Side-chain changes in a nanobody against a bacterial DUF4911 domain-containing protein

The starting design was a 113-residue nanobody (VHH) that sat against a mostly helical face of the target, a bacterial DUF4911 domain-containing protein. All structures and outcomes here came from computer predictions, and none was measured in an experiment.

Target sequence: METLKILYRIPSQYIAYLKTTIESYDGMAVVTTVDPQAALVELKVSPGCETLIHELLDHLTIYENIPLTRIVRPGPNQP

Starting nanobody: DVQLQASGGGSVQAGGSLRLSCVASQNSLTLGLMGWYRQVPGSQRERVALIGRSSTWYAGSVEGRFTISRDNAKNSIYLQMNNLKPEDSAVYYCRAHYGRDYWGQGTQVTVSS

Here is the predicted structure of the unmutated complex.
Amino acid sequence: METLKILYRIPSQYIAYLKTTIESYDGMAVVTTVDPQAALVELKVSPGCETLIHELLDHLTIYENIPLTRIVRPGPNQP
Amino acid sequence: DVQLQASGGGSVQAGGSLRLSCVASQNSLTLGLMGWYRQVPGSQRERVALIGRSSTWYAGSVEGRFTISRDNAKNSIYLQMNNLKPEDSAVYYCRAHYGRDYWGQGTQVTVSS
Repeated sequence: METLKILYRIPSQYIAYLKTTIESYDGMAVVTTVDPQAALVELKVSPGCETLIHELLDHLTIYENIPLTRIVRPGPNQP
Repeated sequence: DVQLQASGGGSVQAGGSLRLSCVASQNSLTLGLMGWYRQVPGSQRERVALIGRSSTWYAGSVEGRFTISRDNAKNSIYLQMNNLKPEDSAVYYCRAHYGRDYWGQGTQVTVSS
């Protein structure tokens, strides 16, 4: 089972909080800043943690008012 | 301020059972992920079980023996620990996250062979 990779847009002032919060659950996911100026981060989610990660991100969005937007990539670069 | 209170620890022989309880002082702490961790002296805290709104997670070493549950009317989560082993001996902590991490005081679980 491969690691799930998810792209998000998040304002740069929240990146450190997102990373700290997610990594505090040890081994659930890793947050990598892809482009801090474009406010892009990538989450590499461990197998079996997908539902928990979605619930955590929903909590951050709904109850902590952190504006997370999932970026859907349609696959490899188009020709 | 906001507090988590853990209880239910004790001493038991291997094969026995214990039920841990964690009561949150505010409803807001039950809106996100809550869970149980454990720590043996000299080691980092180990994630044992997590519970979200509709999902649970268990460490491989406890899966099938431990059950986490939530009672939102009582602002509480529980950890039912069955078929306990000496390796399960530790201080158990509950955790909640709402804007920051909140940790309960530990409750000692001691399993003798």

Residues are numbered sequentially along each chain, without an antibody numbering scheme. The nanobody's CDR1 rested on target Tyr25, Leu56 and Tyr63, while CDR2 lay across target Tyr25, Thr51 and Leu52 and hydrogen bonded to target Glu55. CDR3 reached target Tyr17, Thr21, Ser24, Tyr25, His59 and Glu64, and framework Arg47 bonded to the backbone of target Tyr25 and Asp26.

Every mutation was in the nanobody. Each mutant was built from and compared with the template, meaning the best design up to that point, which stayed the same unless a replacement is noted.

1. Arginine 95 to valine, in CDR3, was predicted to weaken binding severely. The arginine had hydrogen bonded to both the side chain and backbone of target Ser24 and leaned against target Tyr25. Valine is short and has no side-chain donor, which probably explains why the mutant found no reliable placement.

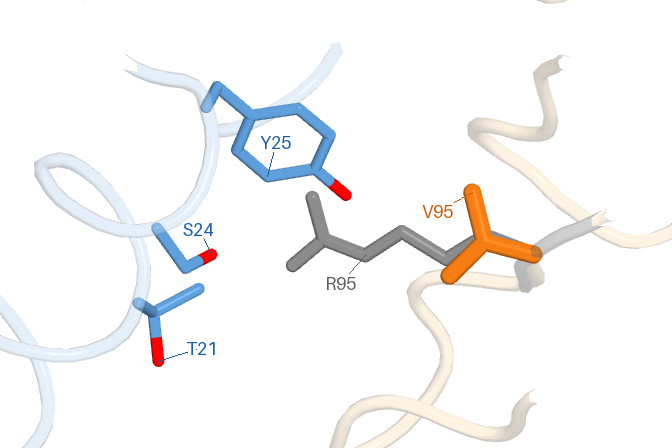
Arginine 95 to valine, overlaid on the template's pose near target Ser24 and Tyr25, with the old side chain gray, the new one orange and target residues blue. Throughout, dashed lines are the polar contacts of just the one model drawn; the text goes by what most predictions agree on, which may be fewer bonds.

2. Tyrosine 98 to histidine, also in CDR3, was predicted to strengthen binding. Tyrosine had simply rested against target His59. Histidine kept that contact, added a hydrogen bond to it and also met target Tyr63, so a smaller ring with polar nitrogens seemed a better match. This mutant became the template.

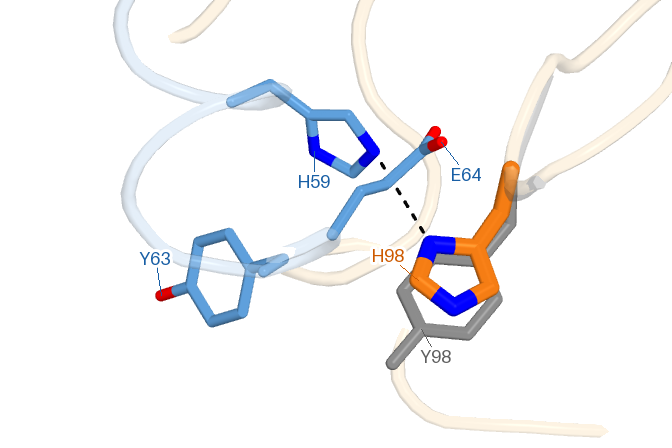
Tyrosine 98 to histidine, with target His59, Tyr63 and Glu64.

3. With serine 55 to arginine in CDR2, predicted binding weakened. Serine had fitted against target Thr51 and Leu52 and bonded to target Glu55, whereas arginine kept only the Thr51 contact. Despite the nearby acid, no salt bridge formed, perhaps because the side chain was too long for the spot.

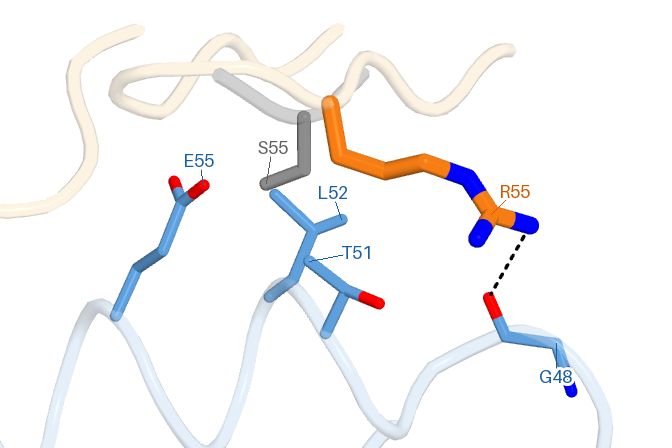
Serine 55 to arginine, with target Thr51, Leu52 and Glu55.

4. Leucine 29 to asparagine plus threonine 30 to methionine left predicted binding about the same. In CDR1, methionine took over threonine's contact with target Tyr63. Leucine had only grazed target His59 and Tyr63, and asparagine grazed just the latter, suggesting a tolerant edge of the interface.

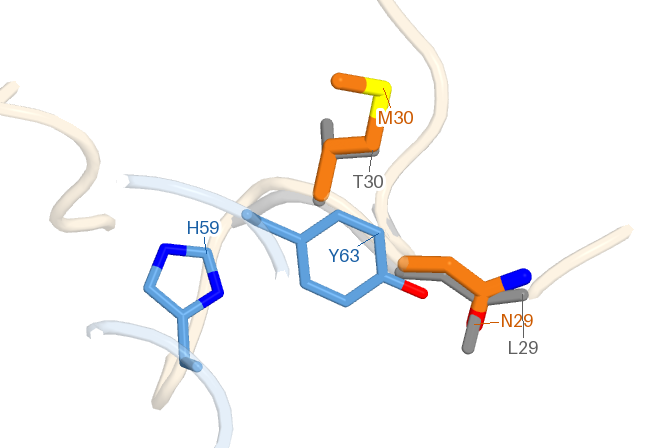
Leucine 29 to asparagine and threonine 30 to methionine, with target His59 and Tyr63.

5. Arginine 53 to asparagine in CDR2, with glycine 99 to phenylalanine in CDR3, made little predicted difference. Both positions hydrogen bonded through their backbones, 53 to target Glu55 and 99 to target Tyr17 and Glu64, and those bonds survived the new side chains. Phenylalanine also lay against Glu64, with no net benefit for the pair.

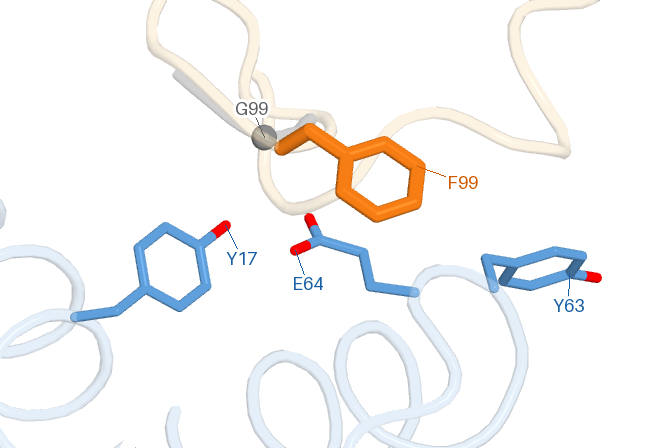
Glycine 99 to phenylalanine, with target Tyr17, Tyr63 and Glu64.

6. Glycine 52 to tyrosine together with arginine 95 to valine was predicted to weaken binding drastically. No dependable complex emerged. Gly52, in CDR2, had only brushed target Glu55. Since Val95 alone had already been this damaging, presumably by dropping the bonds to target Ser24, the tyrosine could not be judged.

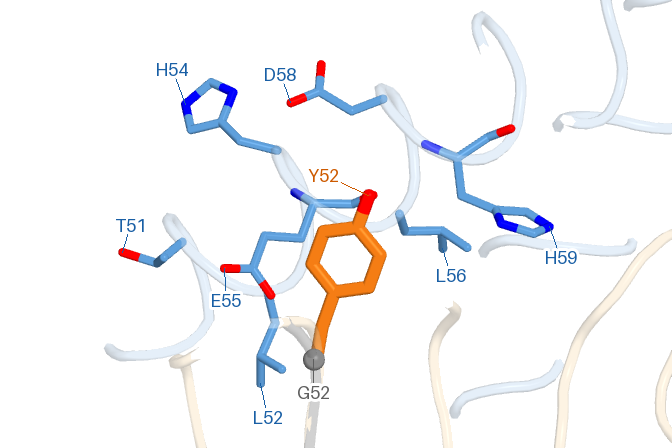
Glycine 52 to tyrosine, overlaid on the template's pose near target Leu52, Glu55 and Leu56.

7. For glycine 52 to asparagine with histidine 97 to aspartate, the prediction was much weaker binding. Again the placement was uncertain. His97, in CDR3, had bonded to target Tyr17 and touched target Thr21. Aspartate may have been too short to do both, or asparagine may have crowded the space left by glycine.

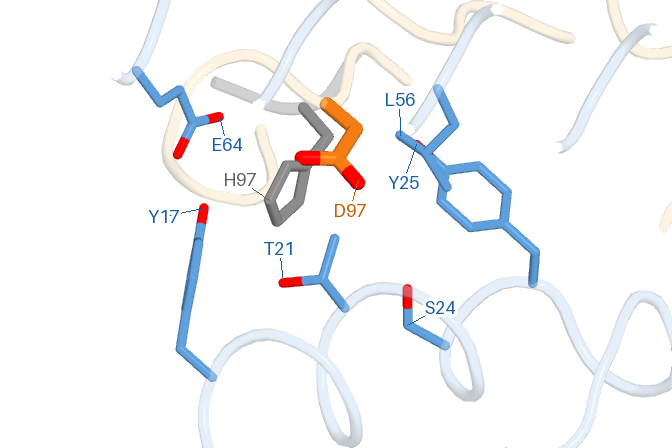
Histidine 97 to aspartate, overlaid on the template's pose near target Tyr17, Thr21 and Glu64.

8. Histidine 97 to phenylalanine and aspartate 101 to threonine, both in CDR3, were predicted to weaken binding greatly. The nanobody had no trustworthy position on the target. Phenylalanine keeps a ring but cannot make histidine's hydrogen bond to target Tyr17. That looked the likelier cause, since Asp101 had only skimmed target Ser24, but neither mutation was tried alone.

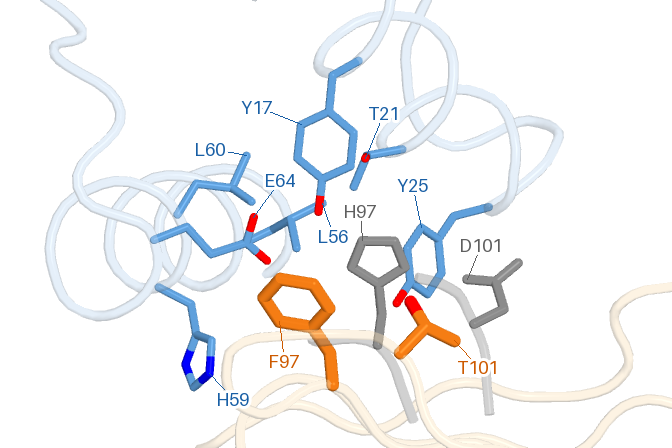
Histidine 97 to phenylalanine and aspartate 101 to threonine, with target Tyr17, Thr21 and Tyr25.

9. Combining glycine 32 to lysine with glycine 99 to leucine sharply weakened predicted binding. Gly32, in CDR1, had bonded through its backbone to target His59, as Gly99 had to target Tyr17 and Glu64. The mutant did not settle convincingly. Position 99 had already accepted phenylalanine, so suspicion fell more on the lysine.

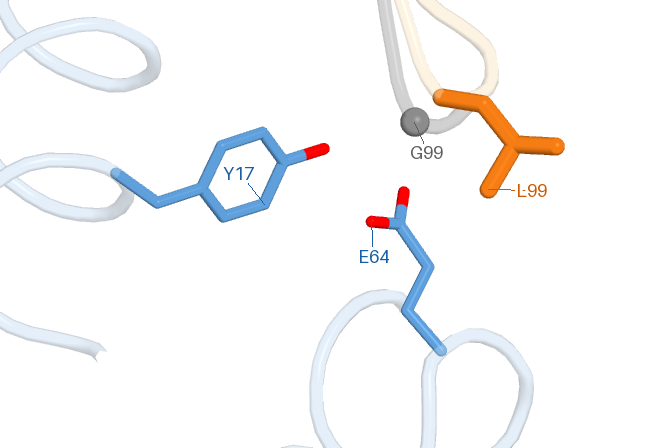
Glycine 99 to leucine, with target Tyr17 and Glu64.

10. Serine 54 to alanine was predicted to leave binding essentially unchanged. This CDR2 serine had bonded to target Glu55 through both backbone and hydroxyl. Alanine kept the backbone bond, so the hydroxyl appeared dispensable.

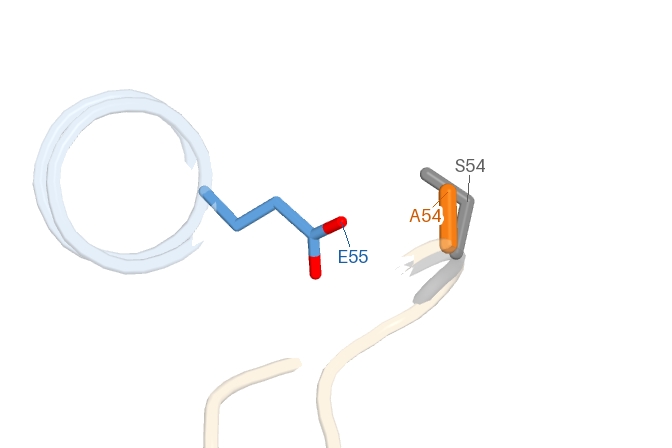
Serine 54 to alanine, with target Glu55.

11. Histidine 98 to glutamate was predicted to weaken binding by a large margin. Glutamate still bonded to target His59, but lost the contacts with His59 and Tyr63 that the ring had supplied, and brought a negative charge close to target Glu64. Repulsion and poorer packing probably outweighed new backbone bonds from nanobody Thr30 and Leu33 to target His59 and Tyr25, respectively.

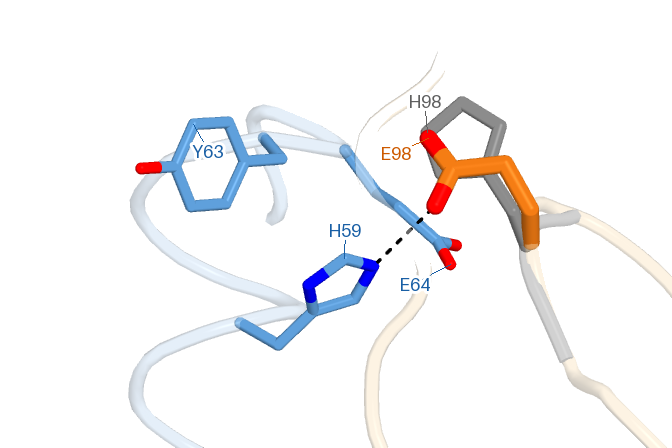
Histidine 98 to glutamate, with target His59, Tyr63 and Glu64.

12. Changing leucine 50 to phenylalanine in CDR2 weakened predicted binding. The ring retained leucine's contact with target Tyr25 and reached target Met28, while nanobody Arg47 gained contact with target Asp26. These additions did not explain the decline.

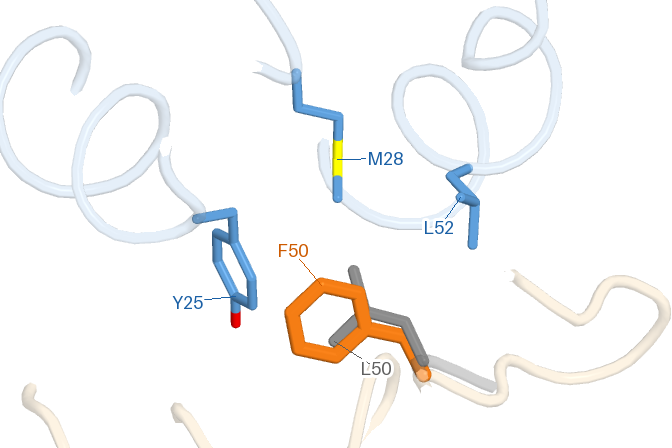
Leucine 50 to phenylalanine, with target Tyr25, Met28 and Leu52.

13. Glycine 32 to lysine, this time with glycine 99 to glutamine, was predicted to weaken binding. Lys32 lost the backbone bond to target His59, and neighboring Leu33 came away from target Leu52, hinting that CDR1 had shifted. Gln99 lay against target Glu64 and kept the backbone bond to it, but not the one to target Tyr17.

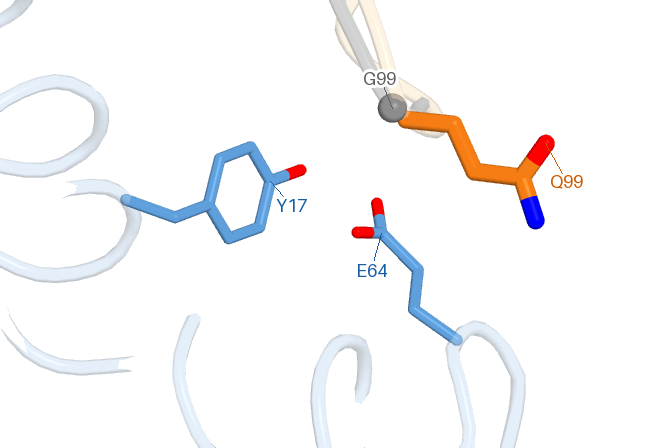
Glycine 99 to glutamine, with target Tyr17 and Glu64.

14. Threonine 30 to asparagine plus histidine 97 to tyrosine gave far weaker predicted binding. Asn30 still touched target Tyr63. Tyr97 lay against target Tyr17 and Thr21, but its hydrogen bond went to Thr21 instead of Tyr17, and nanobody His98 lost contact with target Tyr63. The longer ring may have nudged CDR3 out of place.

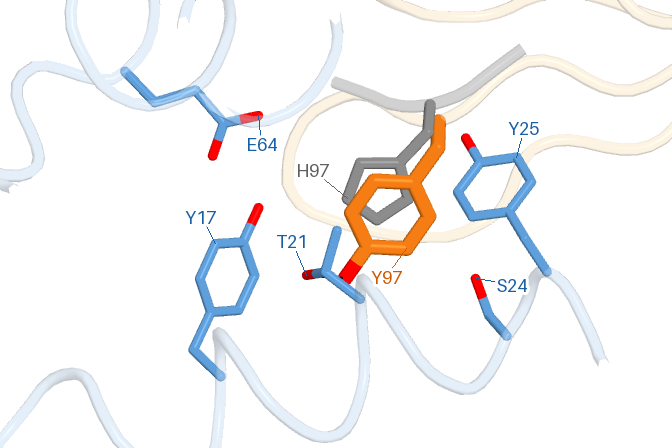
Histidine 97 to tyrosine, with target Tyr17, Thr21 and Glu64.

15. Leucine 50 to tyrosine with histidine 97 to tyrosine was predicted to weaken binding heavily. Tyr50 stayed against target Tyr25 and bonded to the backbone of target Asp26. Nanobody Arg47 gained contact with Asp26 but lost its bond to the Tyr25 backbone. Tyr97 again touched target Tyr17 and Thr21 without bonding to Tyr17, so either larger ring could have contributed.

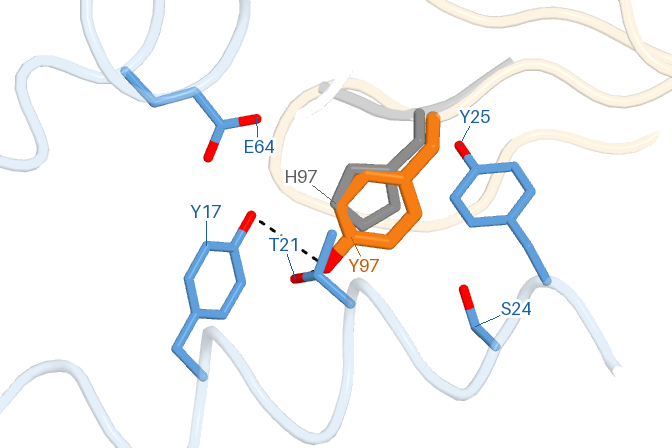
Histidine 97 to tyrosine, with target Tyr17, Thr21 and Tyr25.

16. Serine 55 to alanine and tryptophan 57 to leucine, both in CDR2, together strengthened predicted binding. Alanine stayed against target Thr51 and Leu52, and a backbone bond to target Glu55 replaced the hydroxyl's. Tryptophan had touched only target Leu52, whereas leucine also reached target Met28 and Cys49. Compact nonpolar groups seemed to fit this hydrophobic patch better, though their separate contributions were unknown. Both entered the template.

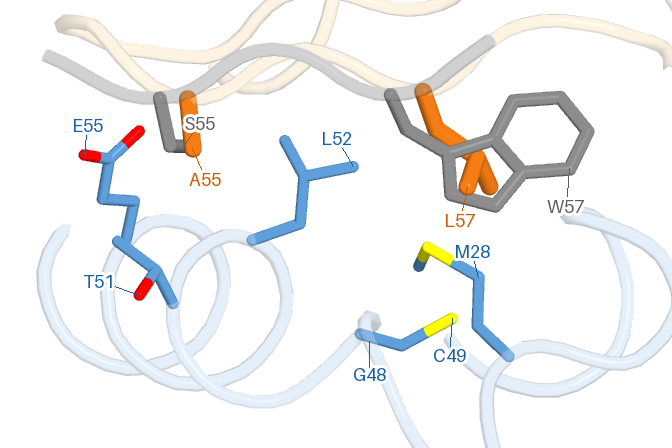
Serine 55 to alanine and tryptophan 57 to leucine, with target Met28, Cys49, Thr51, Leu52 and Glu55.

17. Glycine 32 to arginine with glycine 52 to leucine was predicted to weaken binding severely. No credible arrangement was found. Gly32 had bonded to target His59, and Gly52 had brushed target Leu52 and Glu55. Large side chains may have lacked room or disfavored loop shapes that glycine allows.

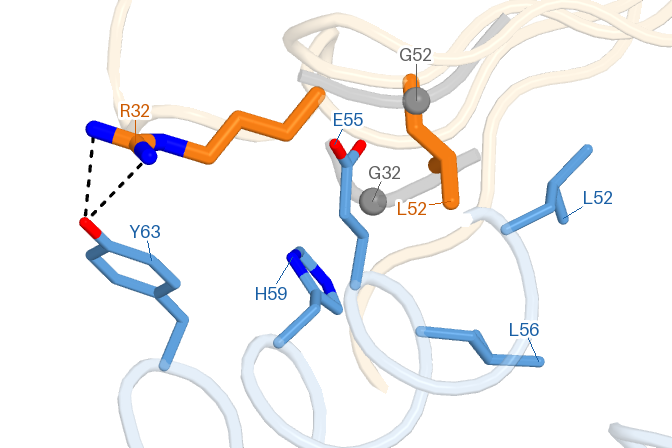
Glycine 32 to arginine and glycine 52 to leucine, with target Leu52, Glu55, Leu56 and His59.

18. Arginine 53 to tyrosine paired with glycine 99 to arginine was predicted to strengthen binding. Tyr53 preserved the backbone bond and contact with target Glu55. Arg99 kept the backbone bond to target Glu64 and lay against that residue, although the bond to target Tyr17 disappeared, as did a contact between nanobody Leu33 and target Met28. A positive charge beside Glu64 plausibly helped, but no salt bridge appeared and neither mutation was isolated. The pair was carried into the template.

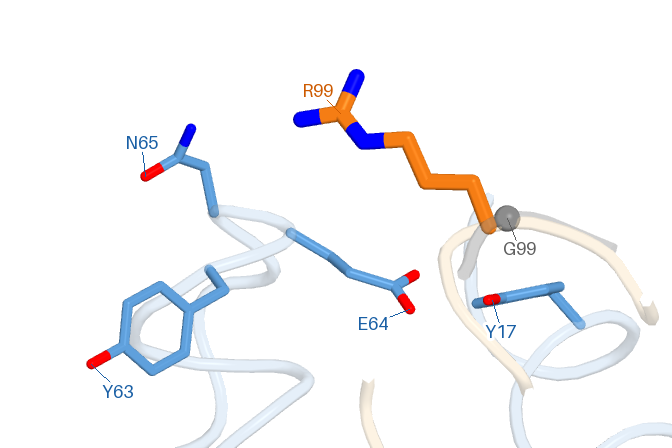
Glycine 99 to arginine, with target Tyr17, Tyr63 and Glu64.

19. With leucine 33 to phenylalanine and serine 54 to leucine, predicted binding became much weaker. In CDR1, Phe33 kept leucine's contacts with target Tyr25, Leu52 and Leu56 and added target Met28 and Glu55, but nanobody Leu50 lost touch with target Leu52. Leu54 retained only the backbone bond to target Glu55. Alanine had shed the same hydroxyl harmlessly, so added bulk at either position was the likelier problem.

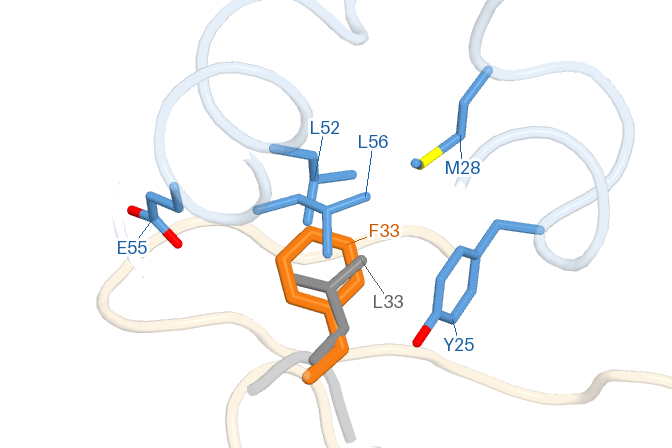
Leucine 33 to phenylalanine, with target Tyr25, Met28, Leu52, Glu55 and Leu56.

The best design was mutant 18, which differed from the start by Tyr53, Ala55, Leu57, His98 and Arg99. It was predicted to bind far more strongly than the starting nanobody, and its interface was modelled with confidence.

Final nanobody: DVQLQASGGGSVQAGGSLRLSCVASQNSLTLGLMGWYRQVPGSQRERVALIGYSATLYAGSVEGRFTISRDNAKNSIYLQMNNLKPEDSAVYYCRAHHRRDYWGQGTQVTVSS

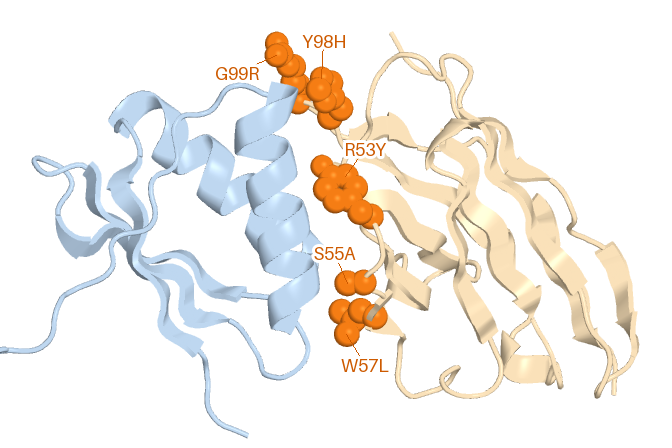
The final complex, with the target pale blue, the nanobody pale orange and side chains that differ from the start as orange spheres.

For this target, the predictions favored precisely placed polar groups in CDR3: Arg95 bonding to target Ser24, His97 to target Tyr17, and His98 to target His59 while resting on target Tyr63. Across the hydrophobic patch of target Tyr25, Met28, Leu52 and Leu56, they favored leucines at nanobody positions 33, 50 and 57, with small Ala55 alongside. Framework Arg47 held the target backbone at Tyr25 and Asp26 and was never varied.

Target Glu55 and Glu64 were held largely through the nanobody's backbone, at positions 53 to 55 and 99. Positions 53 and 99 accepted varied side chains, with tyrosine and arginine the favored pair, and 54 accepted serine or alanine. The predictions argued against an acid at 98, a long side chain at 55 and an aromatic ring at 50. They also disfavored every mutant that replaced Leu33, His97, Gly32 or Gly52, though those changes always came in pairs.